Minibinder design against a Chloroflexota cupin domain-containing protein

Target sequence, from a Chloroflexota bacterium (possibly one domain of the protein): MSAETFMRVTNRADKPLADLVPGVRRAIFFDAAEGSAQLSFGAVEIDPGREIPVHRHRIGDRYVEEGFFVVDGEGEVRVGEQSSPIRAGSFCVMSPADGFHSIRNTGSKALKFVMCFAGTGVQMERKT

Starting binder, 64 residues: MRISAEEFQLPGGRLYIVQFTVFNENEDGDLIESVVTEVVFVLDDNGDLDIVVTVPPRRYPRRR

Computed backbone of the complex, before any changes:
């Protein structure tokens, strides 16, 4: 899709969530392939007791800001030595300075959030 | 980036209107535009996310 597309409808069945790491699924519903020039949007599910390991986001040499909104479940976001609980209704924005963060499910049901990257074609970089 | 959300209770689930705003700056840190996208979706009673509408990003030169 080109930049001239004014509205896009994407259903879960059109872009099913796929394994990102064990116990974590993600789909990117809106990215460059869907005609986005500046943002990407997706959803993540994390099973109880599982986590997205320490990682960051980038496009080439530029680290990318991420924001997310928790729709269900509870967990914890960690940046360096700082951590904060998150739950349904939580907003989180992670500045791209050093970028490394992790998100874990501390609850008994799936932790579900929607998220936006400030860019398209964003790559996940694990911290080994 | 700025995030806002509204939640509406519906029969059979919850409807969300979530807005993401990204602030694009030049090399000097001056804001040159804001880019806003809005997503409307439903979380059903089983906890399943269904994406209904993604509104294309709108650009706002010199944030207002």
């Amino acid at each position: 899709m080109s930049a001239e597309t004014f509205m896009r409808v994407t259903n879960r069945a059109d872009k099913p969530l796929a394994d990102l790491v064990p116990g974590v699924r993600r789909a990117i519903f809106f990215d460059a392939a869907e005609g986005s020039a500046q943002l990407s949007f997706g959803a993540v599910e994390i099973d109880p007791g599982r986590e997205i390991p320490v990682h960051r986001h980038r496009i080439g040499d530029r680290y990318v800001e991420e924001g997310f909104f928790v729709v269900d479940g509870e967990g914890e976001v960690r940046v360096g030595e700082q951590s904060s609980p998150i739950r349904a209704g939580s907003f989180c924005v992670m500045s791209p300075a050093d970028g490394f963060h992790s998100i874990r499910n501390t609850g008994s049901k799936a932790l579900k959030f929607v998220m936006c990257f400030a860019g398209t074609g964003v790559q996940m970089e694990r911290k080994t | 980036m700025r995030i806002s959300a509204e939640e509406f209770q519906l029969p059979g689930g919850r409807l969300y209107i979530v807005q993401f705003t990204v602030f694009n700056e030049n090399e000097d840190g001056d804001l040159i535009e804001s880019v806003v996208t809005e997503v409307v979706f439903v979380l059903d009673d089983n906890g399943d996310l269904d994406i209904v509408v993604t509104v294309p990003p709108r650009r706002y030169p010199r944030r207002r």

The site is a largely hydrophobic stretch of target β-strands, including Phe29, Phe41, Phe69, Val71 and Val114, bordered by loops and the N-terminal segment. The binder covers it with four strands. All structures and binding outcomes here are computed, not measured. Each step is compared with the baseline, the best design so far.

Step 1 tests Y16R+P56I, and the predicted call is strongly unfavorable. In the baseline, binder Tyr16 lies against target Phe69, and binder Pro56 against target Phe6 and Met7. The variant has no reliable placement on the target. Putting a charge beside Phe69 is a plausible cause, though neither swap is tested alone.

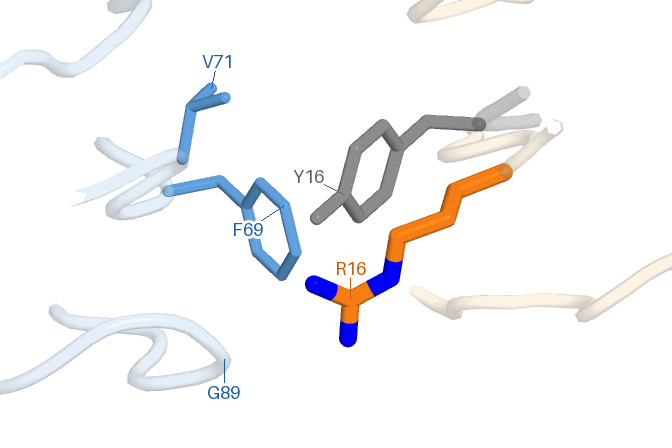
Y16R with target Phe69, Val71 and Gly89, showing the old side chain in gray, the new in orange and the target in blue. Only one of the repeated predictions is pictured each time, with dashes for its possible hydrogen bonds; the text counts only contacts that most of the models share.

Step 2 introduces M1D+D48P+L49M, and the complex is expected to be far less stable. Binder Met1 rests among target Glu65, Glu66, Val93, Cys116 and Ala118, while binder Asp48 and Leu49 only graze the target. No dependable binding mode emerges. Aspartate may be repelled by the glutamates, and proline may distort the strand.

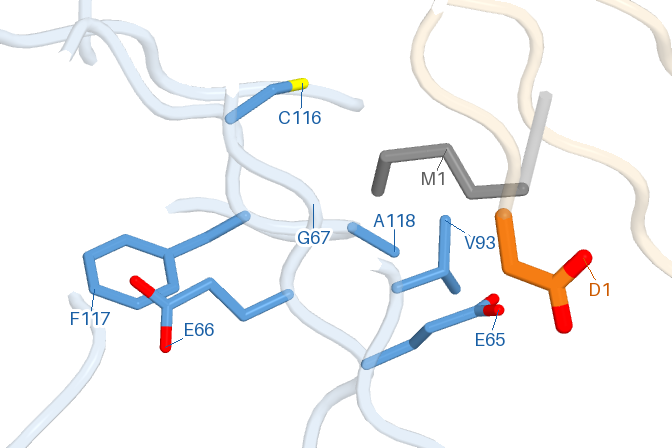
M1D laid onto the earlier pose, with target Glu65, Glu66, Val93, Cys116 and Ala118.

In step 3, with Y16F+L43S+P57A, the predicted association seems to hold. Binder Phe16 keeps target Phe69 and adds Val71, suggesting that the tyrosine hydroxyl is dispensable. The smaller binder Ser43 loses target Asp72, and binder Ala57 loses target Phe30 and Leu39. Gains and losses may cancel, and the baseline stays.

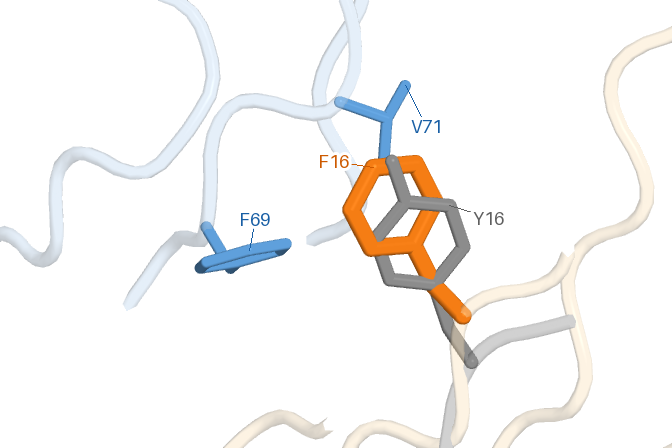
Y16F with target Phe69 and Val71.

For step 4, F20M+F41M, the computed call is strongly unfavorable. Binder Phe20 sits against target Phe41, Met115 and Cys116, and binder Phe41 against target Val71 and Val114. With both rings replaced by flexible chains, the binder cannot be placed with confidence, perhaps because too much hydrophobic packing goes at once.

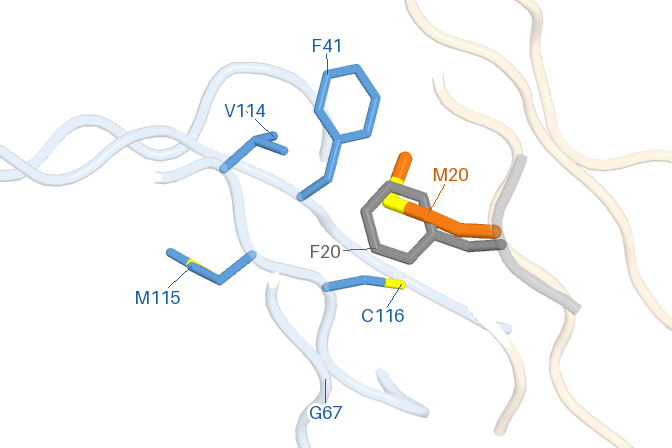
F20M with target Phe41, Gly67, Val114, Met115 and Cys116.

If the binder acquires I51H+V52Y+T54E in step 5, the complex is predicted to be less stable. Binder Ile51 contacts target Thr10, Phe29 and Phe41, and binder Val52 brushes target Val9 and Thr10. Binder Thr54 pairs backbones with target Arg8 and touches Phe30. The variant's position is uncertain, possibly because more polar side chains suit this aromatic patch poorly.

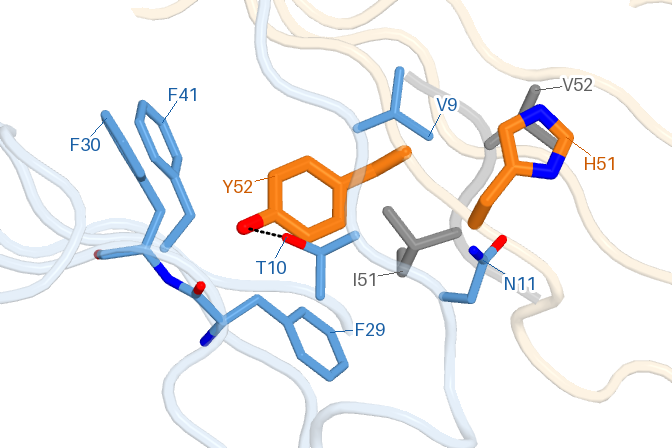
V52Y and I51H with target Val9, Thr10, Phe29 and Phe41.

With E38F+G47E+P57V in step 6, the modelled association improves greatly, and this becomes the baseline. Binder Glu38 had no consistent partner, whereas Phe38 meets target Phe29, Phe41 and Val114. Binder Val57 gives up proline's contacts with target Phe30 and Leu39 but pairs backbones with target Thr5, perhaps helped by the amide hydrogen that proline lacks. Binder Glu47 keeps the backbone hydrogen bond to target Lys112.

The pose also shifts: binder Phe20 leaves target Phe41 and gains Gly67 and Phe68, and binder Arg14 bonds to the backbone of target Val71. Exchanging an acid for a ring beside hydrophobic residues is an attractive explanation, but the three swaps share the credit.

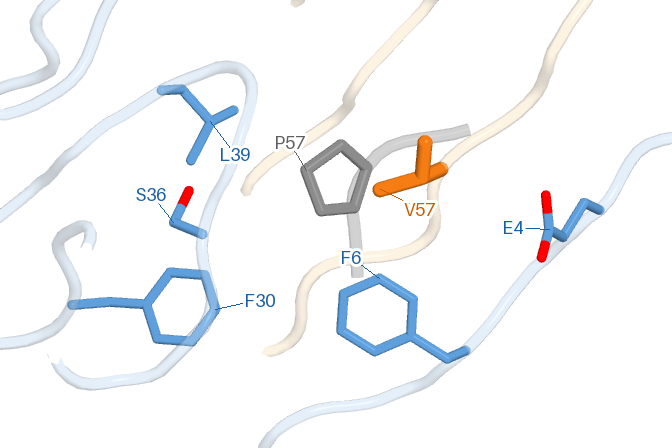
P57V with target Glu4, Phe6, Phe30 and Leu39.

Step 7 evaluates F20L+L49Y+V52L, and the predicted call is strongly unfavorable. Binder Leu20 keeps target Gly67 and Cys116 but loses Phe68, Val114 and Met115. Binder Tyr49 adds a hydrogen bond to target Arg12, and binder Leu52 settles against target Val9. These gains probably cannot offset the thinner packing at position 20. Binder Glu47 also ends up near the like-charged target Asp72.

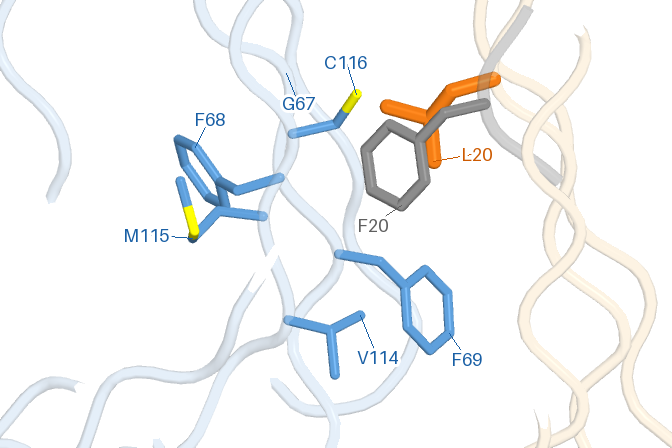
F20L with target Gly67, Phe68, Val114, Met115 and Cys116.

Assuming the binder takes N24Q+I32T+V40I in step 8, the modelled complex is much less stable. Binder Gln24 trades a hydrogen bond to the side chain of target Gln38 for one to the backbone of Ala118. Binder Thr32 bonds to target Gln38, and binder Ile40 adds target Val114 to Val71. Binder Met1 and Val42 lose some packing, but the contacts do not explain so large a drop.

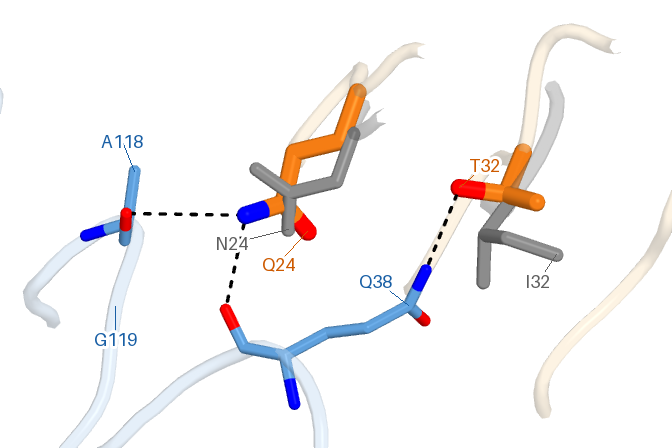
N24Q and I32T with target Gln38, Ala118 and Gly119.

Under F38K+V52D, step 9, the predicted association deteriorates sharply. No convincing pose remains. Binder Val52 only skims target Val9 to Asn11, while binder Phe38 is well engaged with target Phe29, Phe41 and Val114. A lysine charge in that hydrophobic patch seems the likelier problem, although aspartate is also a poor strand former.

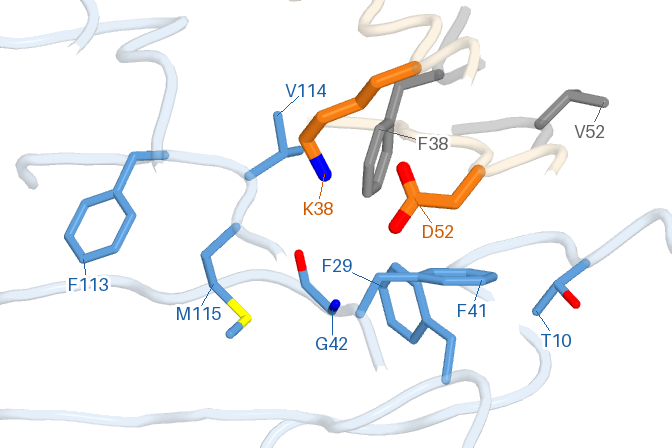
F38K and V52D laid onto the earlier pose, with target Thr10, Phe29, Phe41 and Val114.

Step 10 makes Y16L+L49V, and the computed call is strongly unfavorable. Binder Leu16 keeps target Val71 but loses Phe69. Binder Val49 loses target Val71 and Lys112 and only brushes Arg12. Both side chains stay hydrophobic, so the likely cost is lost reach, with the aromatic contact at position 16 gone as well.

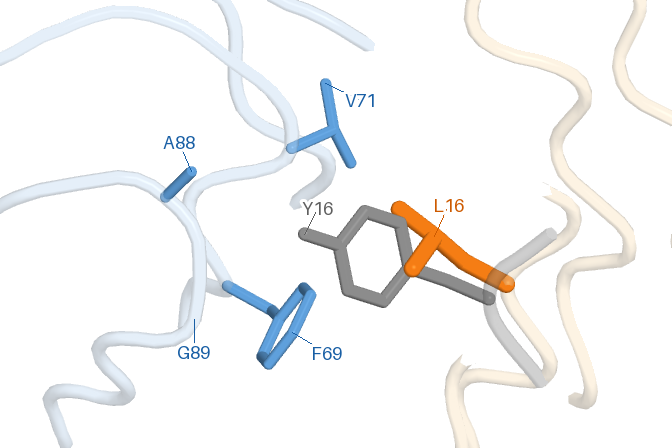
Y16L with target Phe69, Val71, Ala88 and Gly89.

Given F20W+V57D in step 11, the complex is expected to be far less stable. The binder again has no trustworthy placement. Tryptophan may be too bulky for the space binder Phe20 fills between target Gly67, Phe68 and Val114 to Cys116. Aspartate may also disturb the backbone pairing of binder Val57 with target Thr5.

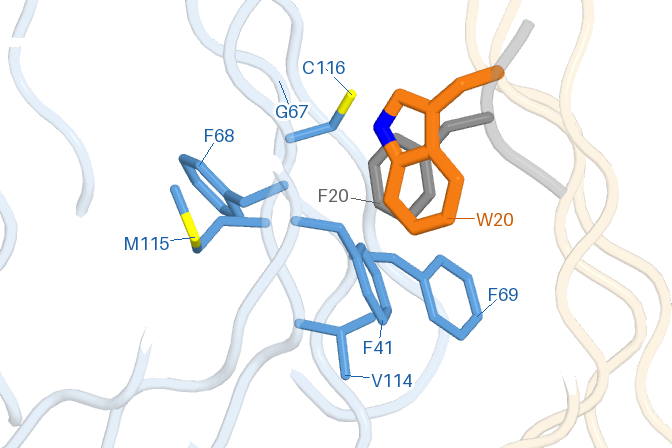
F20W with target Gly67, Phe68, Val114, Met115 and Cys116.

With F20M+N24L+R58E in step 12, the modelled association weakens greatly. Binder Met20 keeps all of phenylalanine's partners, and position 58 stays marginal. Binder Leu24 cannot make asparagine's hydrogen bonds to target Gln38, which may be part of the cost. Binder Phe38 also loses target Phe29, and binder Glu47 its bond to target Lys112.

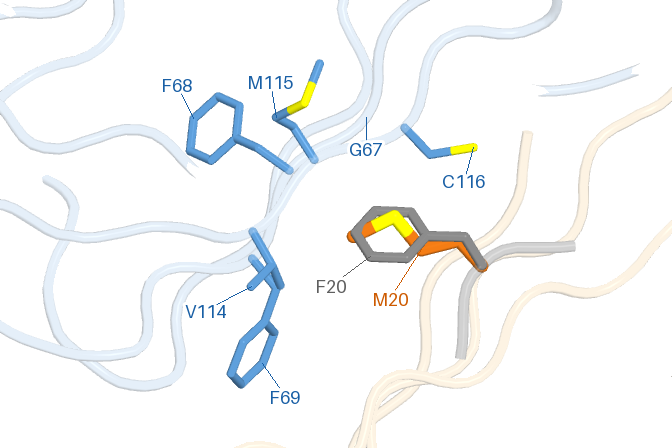
F20M with target Gly67, Phe68, Val114, Met115 and Cys116.

Step 13 evaluates E47G+P61R, and the predicted call is favorable, so both swaps enter the baseline. Binder Gly47, the starting residue, keeps the backbone bond to target Lys112, and binder position 61 has no lasting contact before or after. The fourth strand changes register: binder Ile51 and Val53 now pair with target Val9 and Met7 instead of Arg12 and Thr10. That shift may help, as may removing an acid near target Asp72.

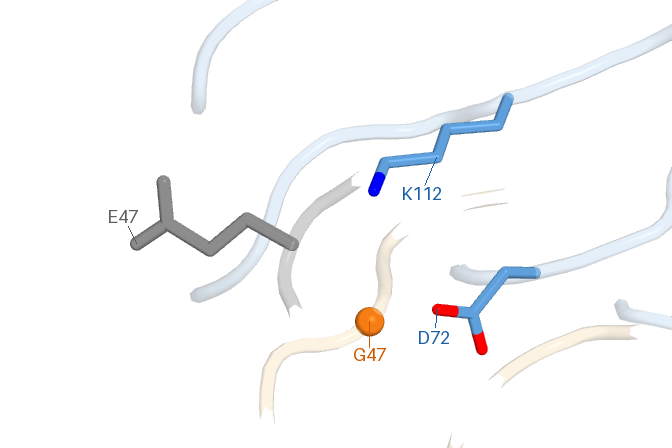
E47G with target Asp72 and Lys112.

Should the binder acquire R14Y+D50A in step 14, the computed complex is much less stable. Binder Arg14 forms a salt bridge with target Asp72 and bonds to the Val71 backbone, whereas Tyr14 holds no regular contact. Binder Ala50 cannot keep aspartate's salt bridge to target Arg8, and the new strand pairing disappears. These charge pairs probably help anchor the interface.

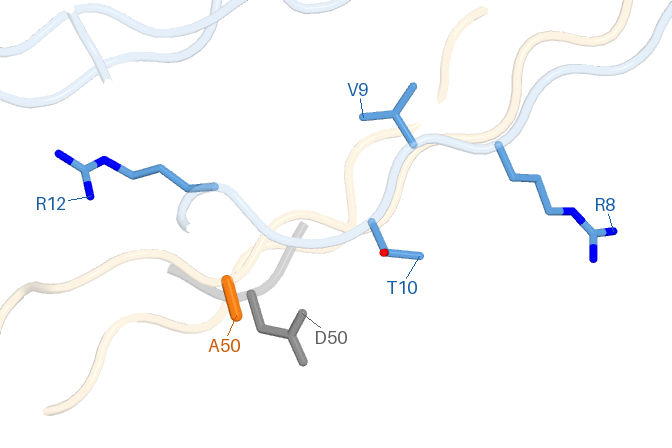
D50A with target Arg8, Val9, Thr10 and Arg12.

With M1Q+V55H in step 15, the predicted association deteriorates. Binder Gln1 keeps target Glu65 and Val93 and bonds to the Cys116 backbone, but loses packing on Glu66, Gly67 and Ala118. Binder His55 touches target Phe6, giving up Phe30 and the backbone pairing with Thr5. Binder Asn24 also loses its bonds to target Gln38. Nonpolar side chains seem to fit both swapped positions better.

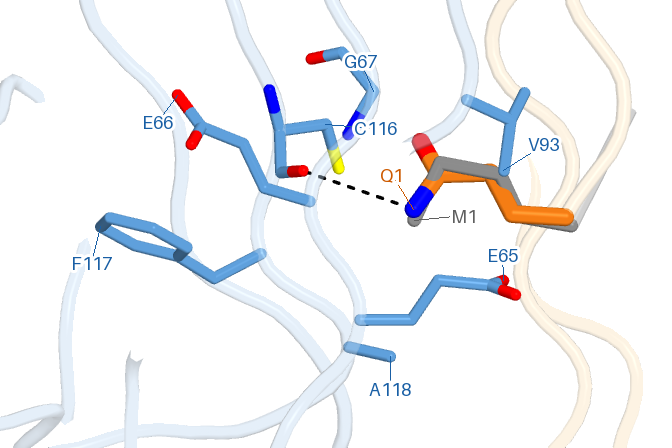
M1Q with target Glu65, Glu66, Gly67, Val93, Cys116 and Ala118.

For step 16, P56R+V57Q, the computed call is favorable, and the variant becomes the baseline. Binder Arg56 gives up proline's packing on target Phe30, Leu39 and Phe41 and only grazes Glu4. Binder Gln57 leaves target Glu4 and lightly touches Ala3, Gln38 and Leu39. Any benefit looks indirect: binder Asn24 gains a bond to the backbone of target Ala118, binder Glu25 a backbone bond to target Gln38, and binder Val36 a contact with target Leu39.

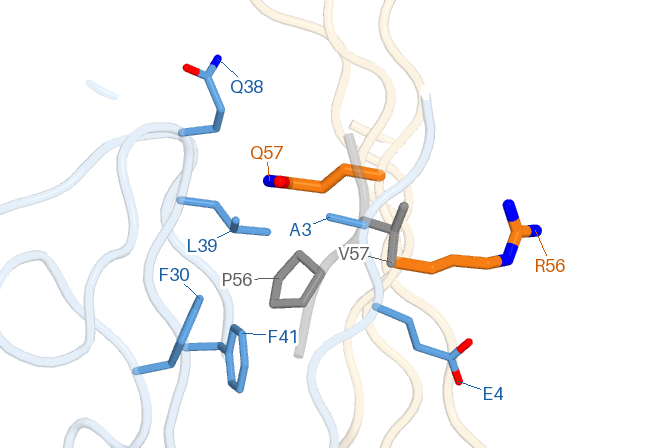
P56R and V57Q with target Glu4, Phe30, Gln38, Leu39 and Phe41.

Assuming I32K+Q57N in step 17, the complex is predicted to be less stable. Binder Lys32 still lies against target Gln38, and binder Asn57 remains peripheral, so the local contacts explain little. Elsewhere, binder Met1 loses target Gly67 and Val93, and binder Asn24 loses its bond to target Ala118, which may account for the decline.

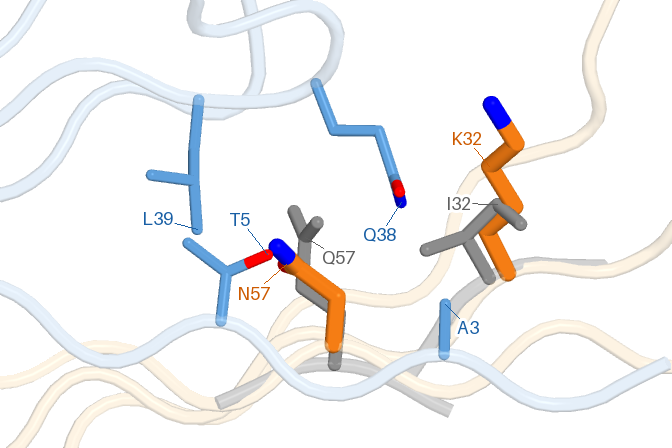
Q57N and I32K with target Ala3, Thr5, Gln38 and Leu39.

The best design overall is the step 16 variant, which differs from the start by E38F+P56R+P57Q+P61R. It is predicted to bind far better than the start, with a confidently modelled interface.

Final binder: MRISAEEFQLPGGRLYIVQFTVFNENEDGDLIESVVTFVVFVLDDNGDLDIVVTVRQRRYRRRR

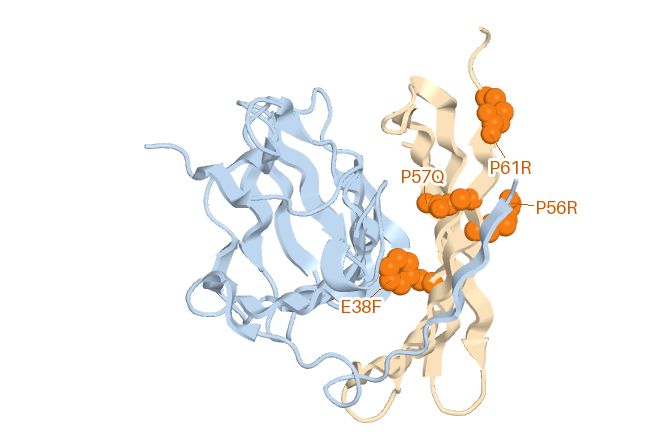
The whole final complex, with the target in pale blue, the binder in pale orange and the side chains that differ from the start as orange spheres.

The predictions favor a binder with an aromatic core, though every step combines swaps and so each position's role is inferred. Binder Phe38 covers target Phe29, Phe41 and Val114, binder Phe20 fills the space by target Gly67 and Met115, and tyrosine or phenylalanine at binder position 16 meets target Phe69. Binder Met1 near target Val93 and binder Leu49 against target Val71 extend this packing.

Around the core, the predictions favor binder Arg14 opposite target Asp72, binder Asn24 bonded to target Gln38 and Ala118, and a fourth strand that pairs with the target's N-terminal segment, with binder Val55 at target Thr5. Polar side chains are accommodated at binder positions 56, 57 and 61. They argue against charges at binder positions 1, 16 and 38, a smaller or bulkier side chain at 20, and removing the charges at 14 and 50 together.